The starting design is a 64-residue minibinder set against a GPW/gp25 family protein from Pseudomonadota. Every structure and outcome described here is a computational prediction, and none is a laboratory measurement.

Target sequence: MTTPITYTNITSAHWQPALGTPGDVVTGLRDIDQAIRIILTTPLGADPHRPEFGSRLFDYLDWPVNRVTPHLVRESVEAIRRWETRVTTEEVLVGIEAEHVTVRVRWRVADGVSQLTEVTYGRSTAA

Starting binder sequence: MSEEDMEFLEFIMKQVFKNNGGSEEEEEEFLEYIEAIAGESDDFEEIKEEYFKKLLELLRERNQ

The two are predicted to dock like this:
Amino acid sequence: MTTPITYTNITSAHWQPALGTPGDVVTGLRDIDQAIRIILTTPLGADPHRPEFGSRLFDYLDWPVNRVTPHLVRESVEAIRRWETRVTTEEVLVGIEAEHVTVRVRWRVADGVSQLTEVTYGRSTAA
Amino acid sequence: MSEEDMEFLEFIMKQVFKNNGGSEEEEEEFLEYIEAIAGESDDFEEIKEEYFKKLLELLRERNQ
């Protein structure tokens, strides 16, 4: 197998999430990866304790392809900065296809190596 | 407005240009614009919305 192993894949053998997890550093990065995914996939208002938690990406997913990218970039960067303060976002790349939007975030903690989180959304397009 | 706030606006601008195409010259012009409006306002949320509106106008003029 030649597929590179990312930090998010290292804990694939993790089977006891409530009890002692192997690789505390890897688990910490996995928790951050999960938090970023939750931030980007949670519409504002979905958490009744924190109605501002999440992102406004969903407001733009059906916008015209030629106009949507700046909004997706801004909303991703702002949401992560607001709700996941442990990371420095290094790069956000948006891929737009007829029925899918992909947001790729490259991030790191303080002195750590870069990590990649990718989220894919469906688009409802009539064109 | 703080140095942290300026770095954040610059970062967003760079990510938008990376995704939509932009030159280093356009980035430098936009940075000068941000600095000018930052000196005239004390409300970072207002500055953020003004700069993003201007960024969108720039991209529309190029991409139609």

The binder meets the target with its first and third helices. Along helix 1, F8, F11, I12 and V16 lie against a target helix that presents P70, V73, R74, V77, E78 and R81. F11 also reaches a neighboring target strand, where the binder's Q15 and N19 hydrogen-bond to the backbone and its K18 pairs with the target's E91. From helix 3, F52, L56 and L59 gather around the target's P70, while K48 and E49 form salt bridges with the target's E78 and R74, respectively.

Each trial mutates the parent, meaning the best design so far, and is compared with it. Mutations always refer to binder residues.

Trial 1, K48E/E49L, is predicted to weaken binding greatly. In the parent, these helix 3 residues complement two opposite charges on the target. Glutamate at 48 would face the target's E78 with a like charge, and leucine at 49 cannot pair with its R74. The variant has no reliable pose, so its contacts cannot be read. Spoiled charge pairing is a plausible cause, though the two mutations cannot be separated.

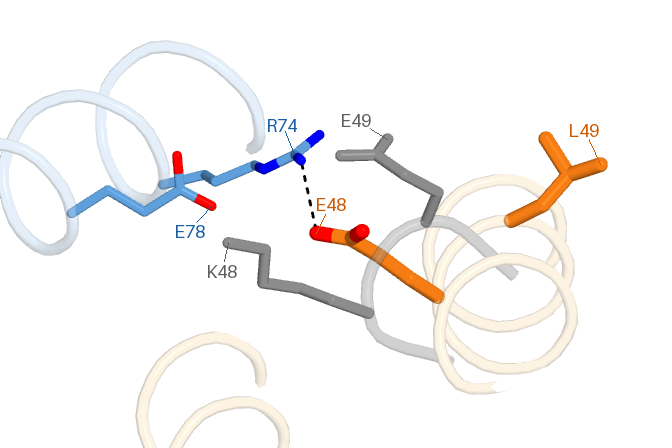
K48E/E49L near the target's R74 and E78, with old side chains in gray, new ones in orange and target residues in blue. The close-ups each come from a single predicted structure, whose polar contacts are dashed; the text counts only contacts that most of the models share.

In trial 2, F11Q, predicted affinity is lower. The phenylalanine on helix 1 spans the target's helix and strand, touching V77, T89 and E90. Glutamine keeps the V77 contact and hydrogen-bonds to the backbone of T89, while the binder's Q15 gains a bond to the backbone of the target's E90. Farther away, the binder's E49 loses its salt bridge. The new hydrogen bonds apparently do not make up for the broad packing of a ring, and the parent stays.

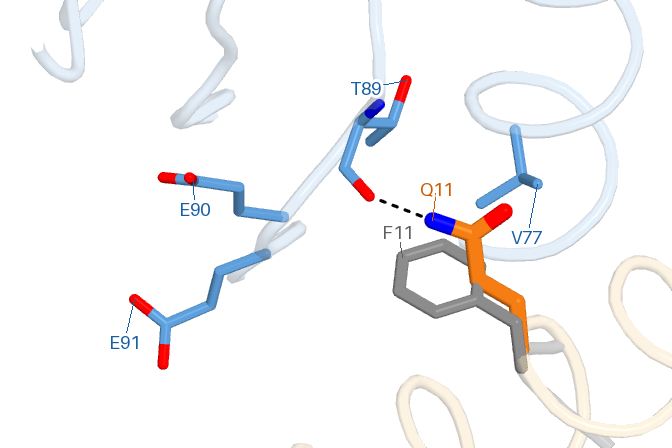
F11Q beside the target's V77, T89, E90 and E91.

Trial 3 combines D5E/F11Y and is far inferior by the score. D5, early in helix 1, only grazes the target's R81, and glutamate lengthens it without changing its charge. Tyrosine keeps the ring at 11 but adds a hydroxyl, which may be hard to accommodate against the target's V77 and the adjoining strand. With no dependable pose and two mutations at once, that remains a conjecture.

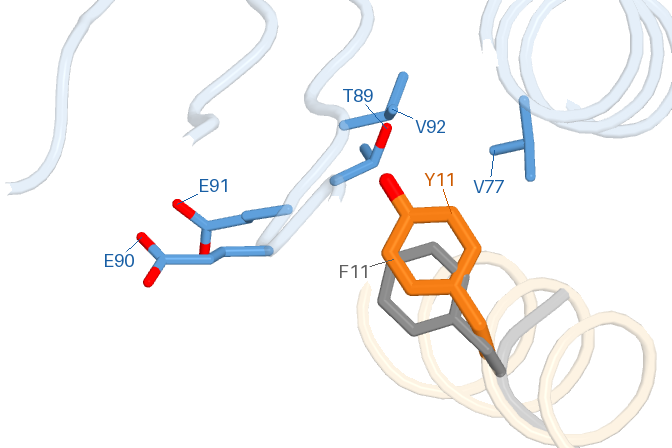
F11Y laid onto the parent's pose, with the target's V77 and strand residues T89 to V92.

With D5S/N19D, trial 4, predicted affinity is much lower. Position 5 is peripheral, but N19 on helix 1 rests against the target's T69, V73 and L93 and hydrogen-bonds to the backbone of V92 and V94. An asparagine amide can both donate and accept hydrogen bonds, whereas aspartate cannot donate and brings a charge into a partly nonpolar site. This could explain why the prediction finds no convincing placement, although a contribution from D5S is not excluded.

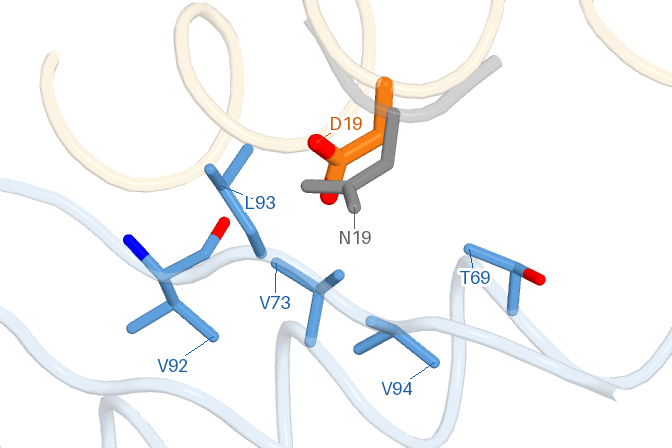
N19D overlaid on the parent's pose among the target's T69, V73, V92, L93 and V94.

Trial 5 introduces K18G/K48I, which is predicted to weaken binding sharply. K18 on helix 1 lies along the target's E91 and L93 and forms a salt bridge with E91, while K48 on helix 3 pairs with the target's E78. Neither replacement can keep its bridge, and glycine also tends to destabilize a helix. The resulting pose is too uncertain to interpret, and either mutation could be responsible.

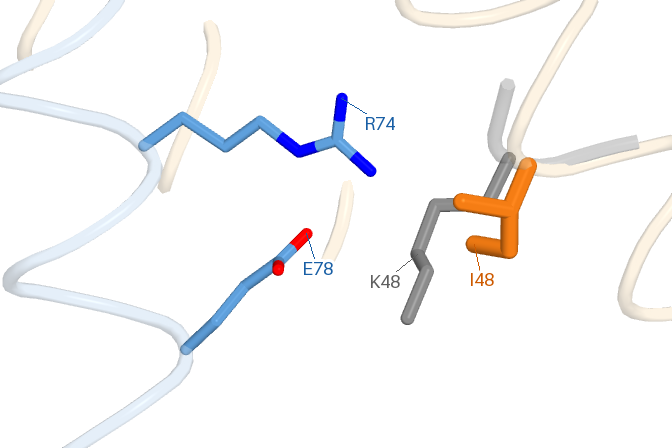
K48I placed on the parent's pose next to the target's R74 and E78.

The F8W/Q15K variant of trial 6 is much inferior by the score. Both positions are on helix 1, where F8 covers the target's V77, E78 and R81, and Q15 touches its E91 and bonds to the backbone of V92. Tryptophan needs more room than phenylalanine, and lysine replaces a neutral amide with a charge. No trustworthy pose emerges to show whether bulk, altered hydrogen bonding or both are at fault.

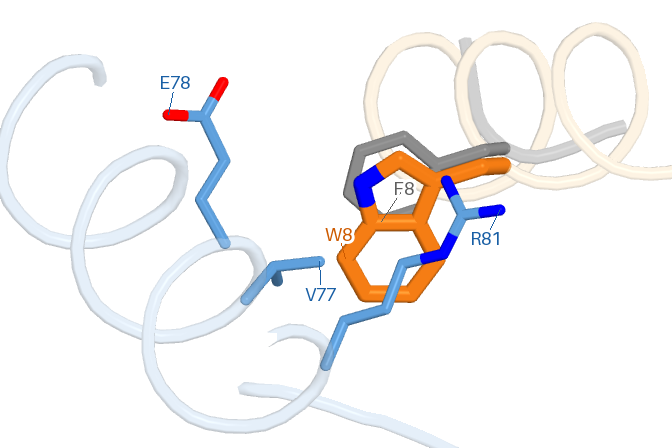
F8W superimposed on the parent's pose, facing the target's V77, E78 and R81.

Trial 7, K48R, is predicted to strengthen binding. Arginine keeps both the packing and the salt bridge with the target's E78, and the binder's I12 now reaches E78 too. The arginine sits near two positive target residues, R74 and R56, where lysine was near only R74. Its broad guanidinium group may engage the carboxylate well enough to outweigh that repulsion. K48R is carried forward.

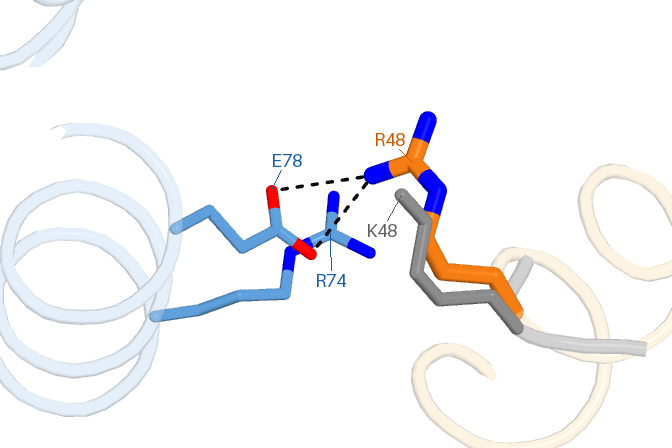
K48R with the target's R74 and E78.

For trial 8, F11T, predicted affinity is far lower. Threonine is short, branched and less suited to a helix, and it probably cannot span the gap from the target's V77 to T89 and E90. The variant's placement is unreliable, but this single mutation does isolate position 11. Together with F11Q, it suggests that the site needs a large nonpolar side chain.

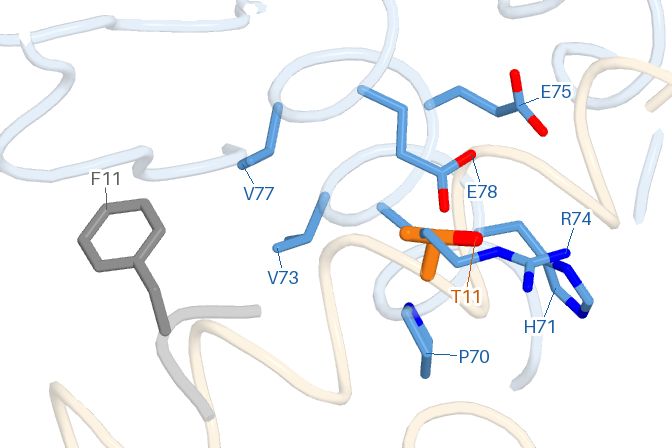
F11T laid onto the parent's pose, with target helix residues including V73, R74, V77 and E78.

Trial 9, F8Y, leaves predicted affinity about the same. Tyrosine still rests on the target's E78 and R81 and adds a hydrogen bond to E78. However, it gives up the target's V77, and the binder's I12 loses touch with E78. The polar gain and the packing losses seem to cancel, so the parent keeps F8.

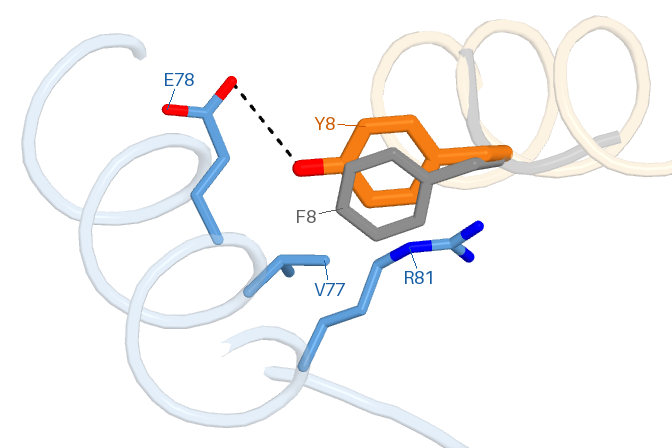
F8Y alongside the target's V77, E78 and R81.

In trial 10, N20E/F52W is superior by the score. Glutamate at 20 on helix 1 touches the target's P70, just as asparagine did. Tryptophan at 52 on helix 3 meets the same target residues as phenylalanine: P70, H71 and R74. The unchanged partners do not explain the gain. A larger ring may cover this patch more fully, and glutamate generally suits a helix better than asparagine, but neither mutation can be credited alone. Both enter the parent.

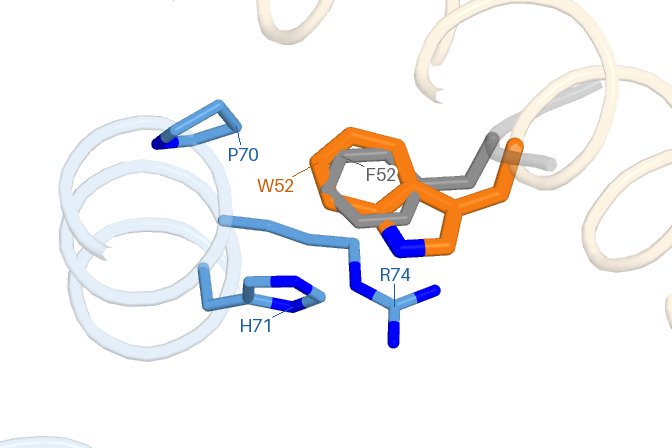
F52W against the target's P70, H71 and R74.

Trial 11 makes I12G, and predicted affinity is lower. Isoleucine in the middle of helix 1 contacts the target's R74, V77 and E78, while glycine makes no lasting contact. The binder's W52 also loses the target's P70 and H71, suggesting that I12 helps seat helix 3. A new contact from the binder's E20 to the target's T69 and a regained salt bridge from E49 to the target's R74 evidently do not compensate. The parent keeps I12.

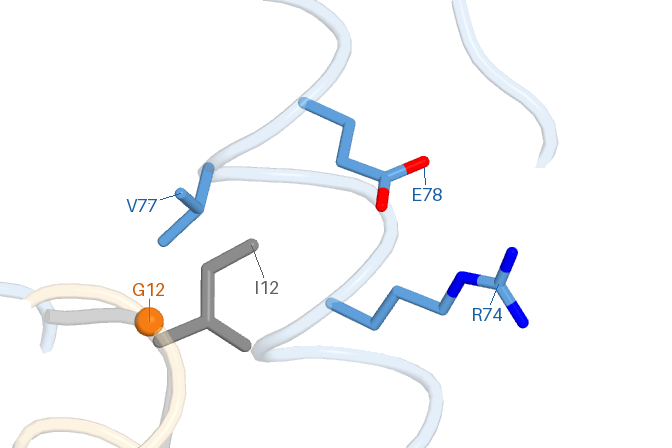
I12G opposite the target's R74, V77 and E78.

The pair in trial 12, E20Q/L56M, is predicted to weaken binding. Glutamine at 20 keeps the target's P70 and adds T69, and methionine at 56 on helix 3 touches the target's P70 and H71 as leucine did. No partner is lost, so the contacts leave the result unexplained. The missing negative charge or methionine's greater flexibility could matter, and neither mutation is kept.

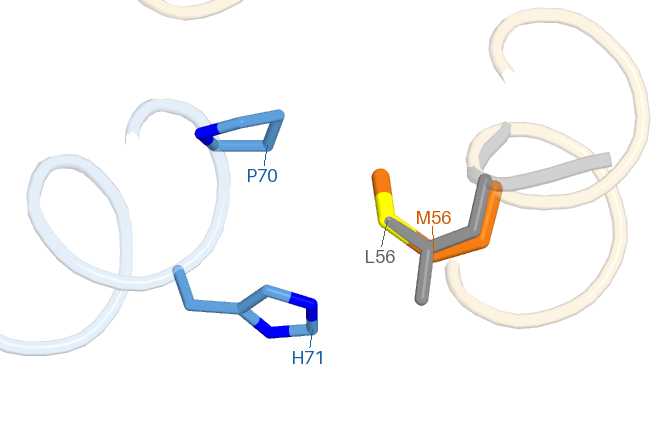
L56M beside the target's P70 and H71.

With D5N/N63Q in trial 13, predicted affinity is higher. Position 5 goes from no stable contact in this parent to a faint one with the target's R81. At the end of helix 3, N63 only brushes the target's loop residue N66, whereas glutamine, one methylene longer, hydrogen-bonds to both its backbone and its side chain. The extra reach is the more visible explanation, though it is not tested alone. Both mutations are carried forward.

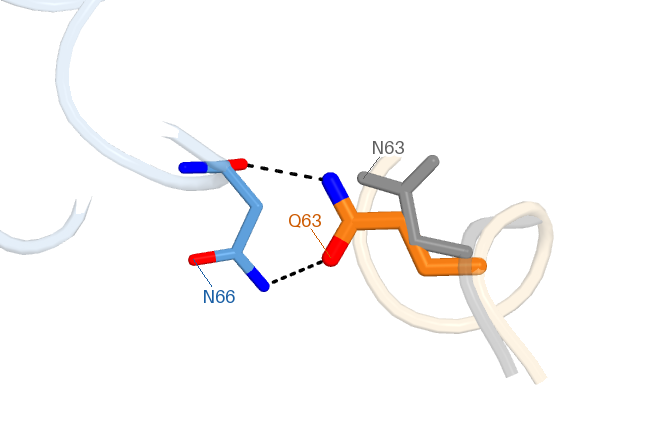
N63Q next to the target's N66.

Trial 14, the reversion R48K, is inferior by the score. Lysine still forms the salt bridge with the target's E78 and still lies near its R74, but the binder's I12 loses its contact with E78. This mirrors trial 7 in a different background and supports the inference that arginine's shape matters in addition to its charge. R48 stays.

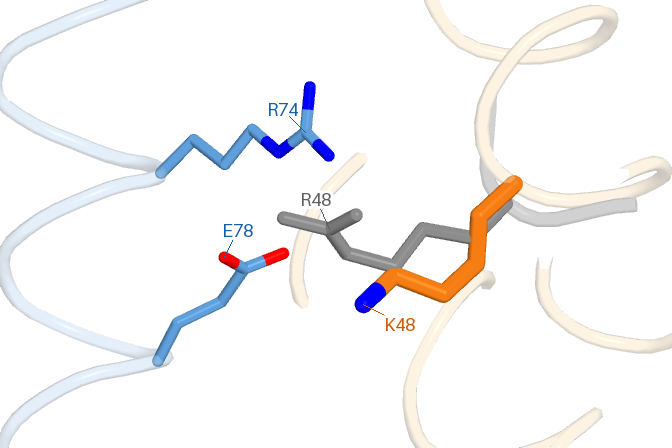
R48K near the target's R74 and E78.

In trial 15, L56Y is predicted to weaken binding substantially. Tyrosine retains leucine's contacts with the target's P70 and H71 and adds a hydrogen bond to the backbone of its R67. The contacts alone do not account for such a drop. One possibility is that the long, rigid ring fits poorly where a compact leucine sits comfortably, and the parent keeps L56.

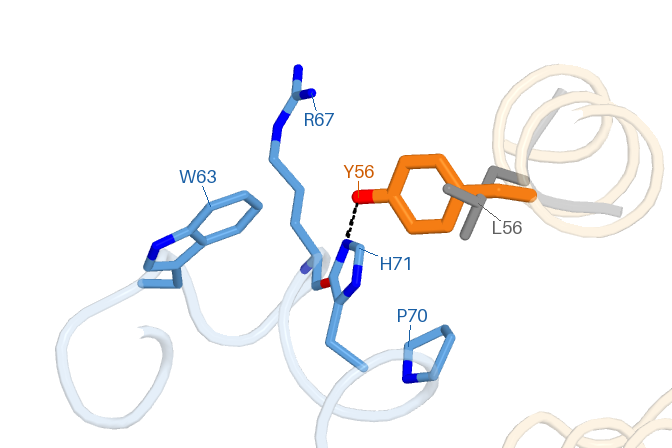
L56Y among the target's W63, R67, P70 and H71.

Trial 16, M13A, is predicted to strengthen binding. Neither methionine nor alanine at this helix 1 position makes a persistent contact with the target, so the interface offers no direct explanation. Alanine favors helices and may help the binder hold its shape or let its own helices settle together. The mutation is kept.

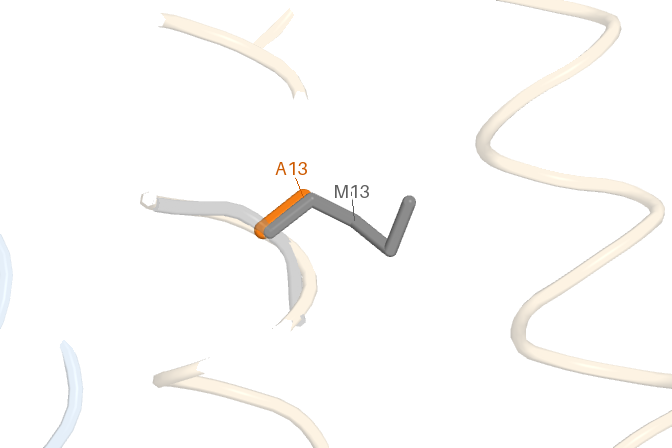
M13A, with no target residue close enough to be drawn.

The best design overall carries D5N/M13A/N20E/K48R/F52W/N63Q. It is far superior to the start by the score, and its interface is predicted with confidence.

Final binder sequence: MSEENMEFLEFIAKQVFKNEGGSEEEEEEFLEYIEAIAGESDDFEEIREEYWKKLLELLRERQQ

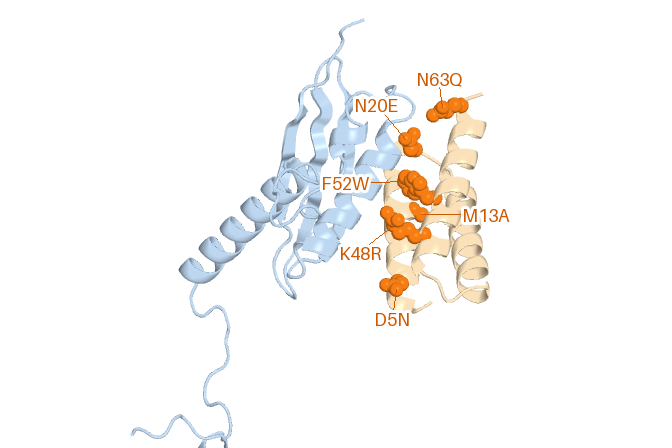
The whole final complex, with the target in pale blue, the binder in pale orange and side chains that differ from the start as orange spheres.

For this target, the predictions favor nonpolar packing along its helix from P70 to R81, combined with hydrogen bonds to its neighboring strand. On the binder's helix 1, that means phenylalanine at 11, isoleucine at 12 and phenylalanine or tyrosine at 8, all around the target's V77 and E78. The amides of Q15 and N19 meet the strand's backbone, and K18 pairs with the target's E91, although these three are changed only in double mutants. The binder's V16 and L59 contact the target's P70 and are never varied.

On helix 3, the predictions favor arginine over lysine at 48, facing the target's E78, and a compact leucine at 56 against its P70 and H71. Tryptophan at 52 and glutamine at 63, which reaches the target's N66, belong to favored pairs with E20 and N5, respectively. Away from the interface, alanine is preferred to methionine at 13.

The predictions argue against small or polar replacements at 11, glycine at 12 and tyrosine at 56, and, less directly, against removing the positive charges at 18 and 48 or the amides at 15 and 19. They also show that an added hydrogen bond is not enough to favor a mutation, since F11Q, F8Y and L56Y each gain one without raising predicted affinity.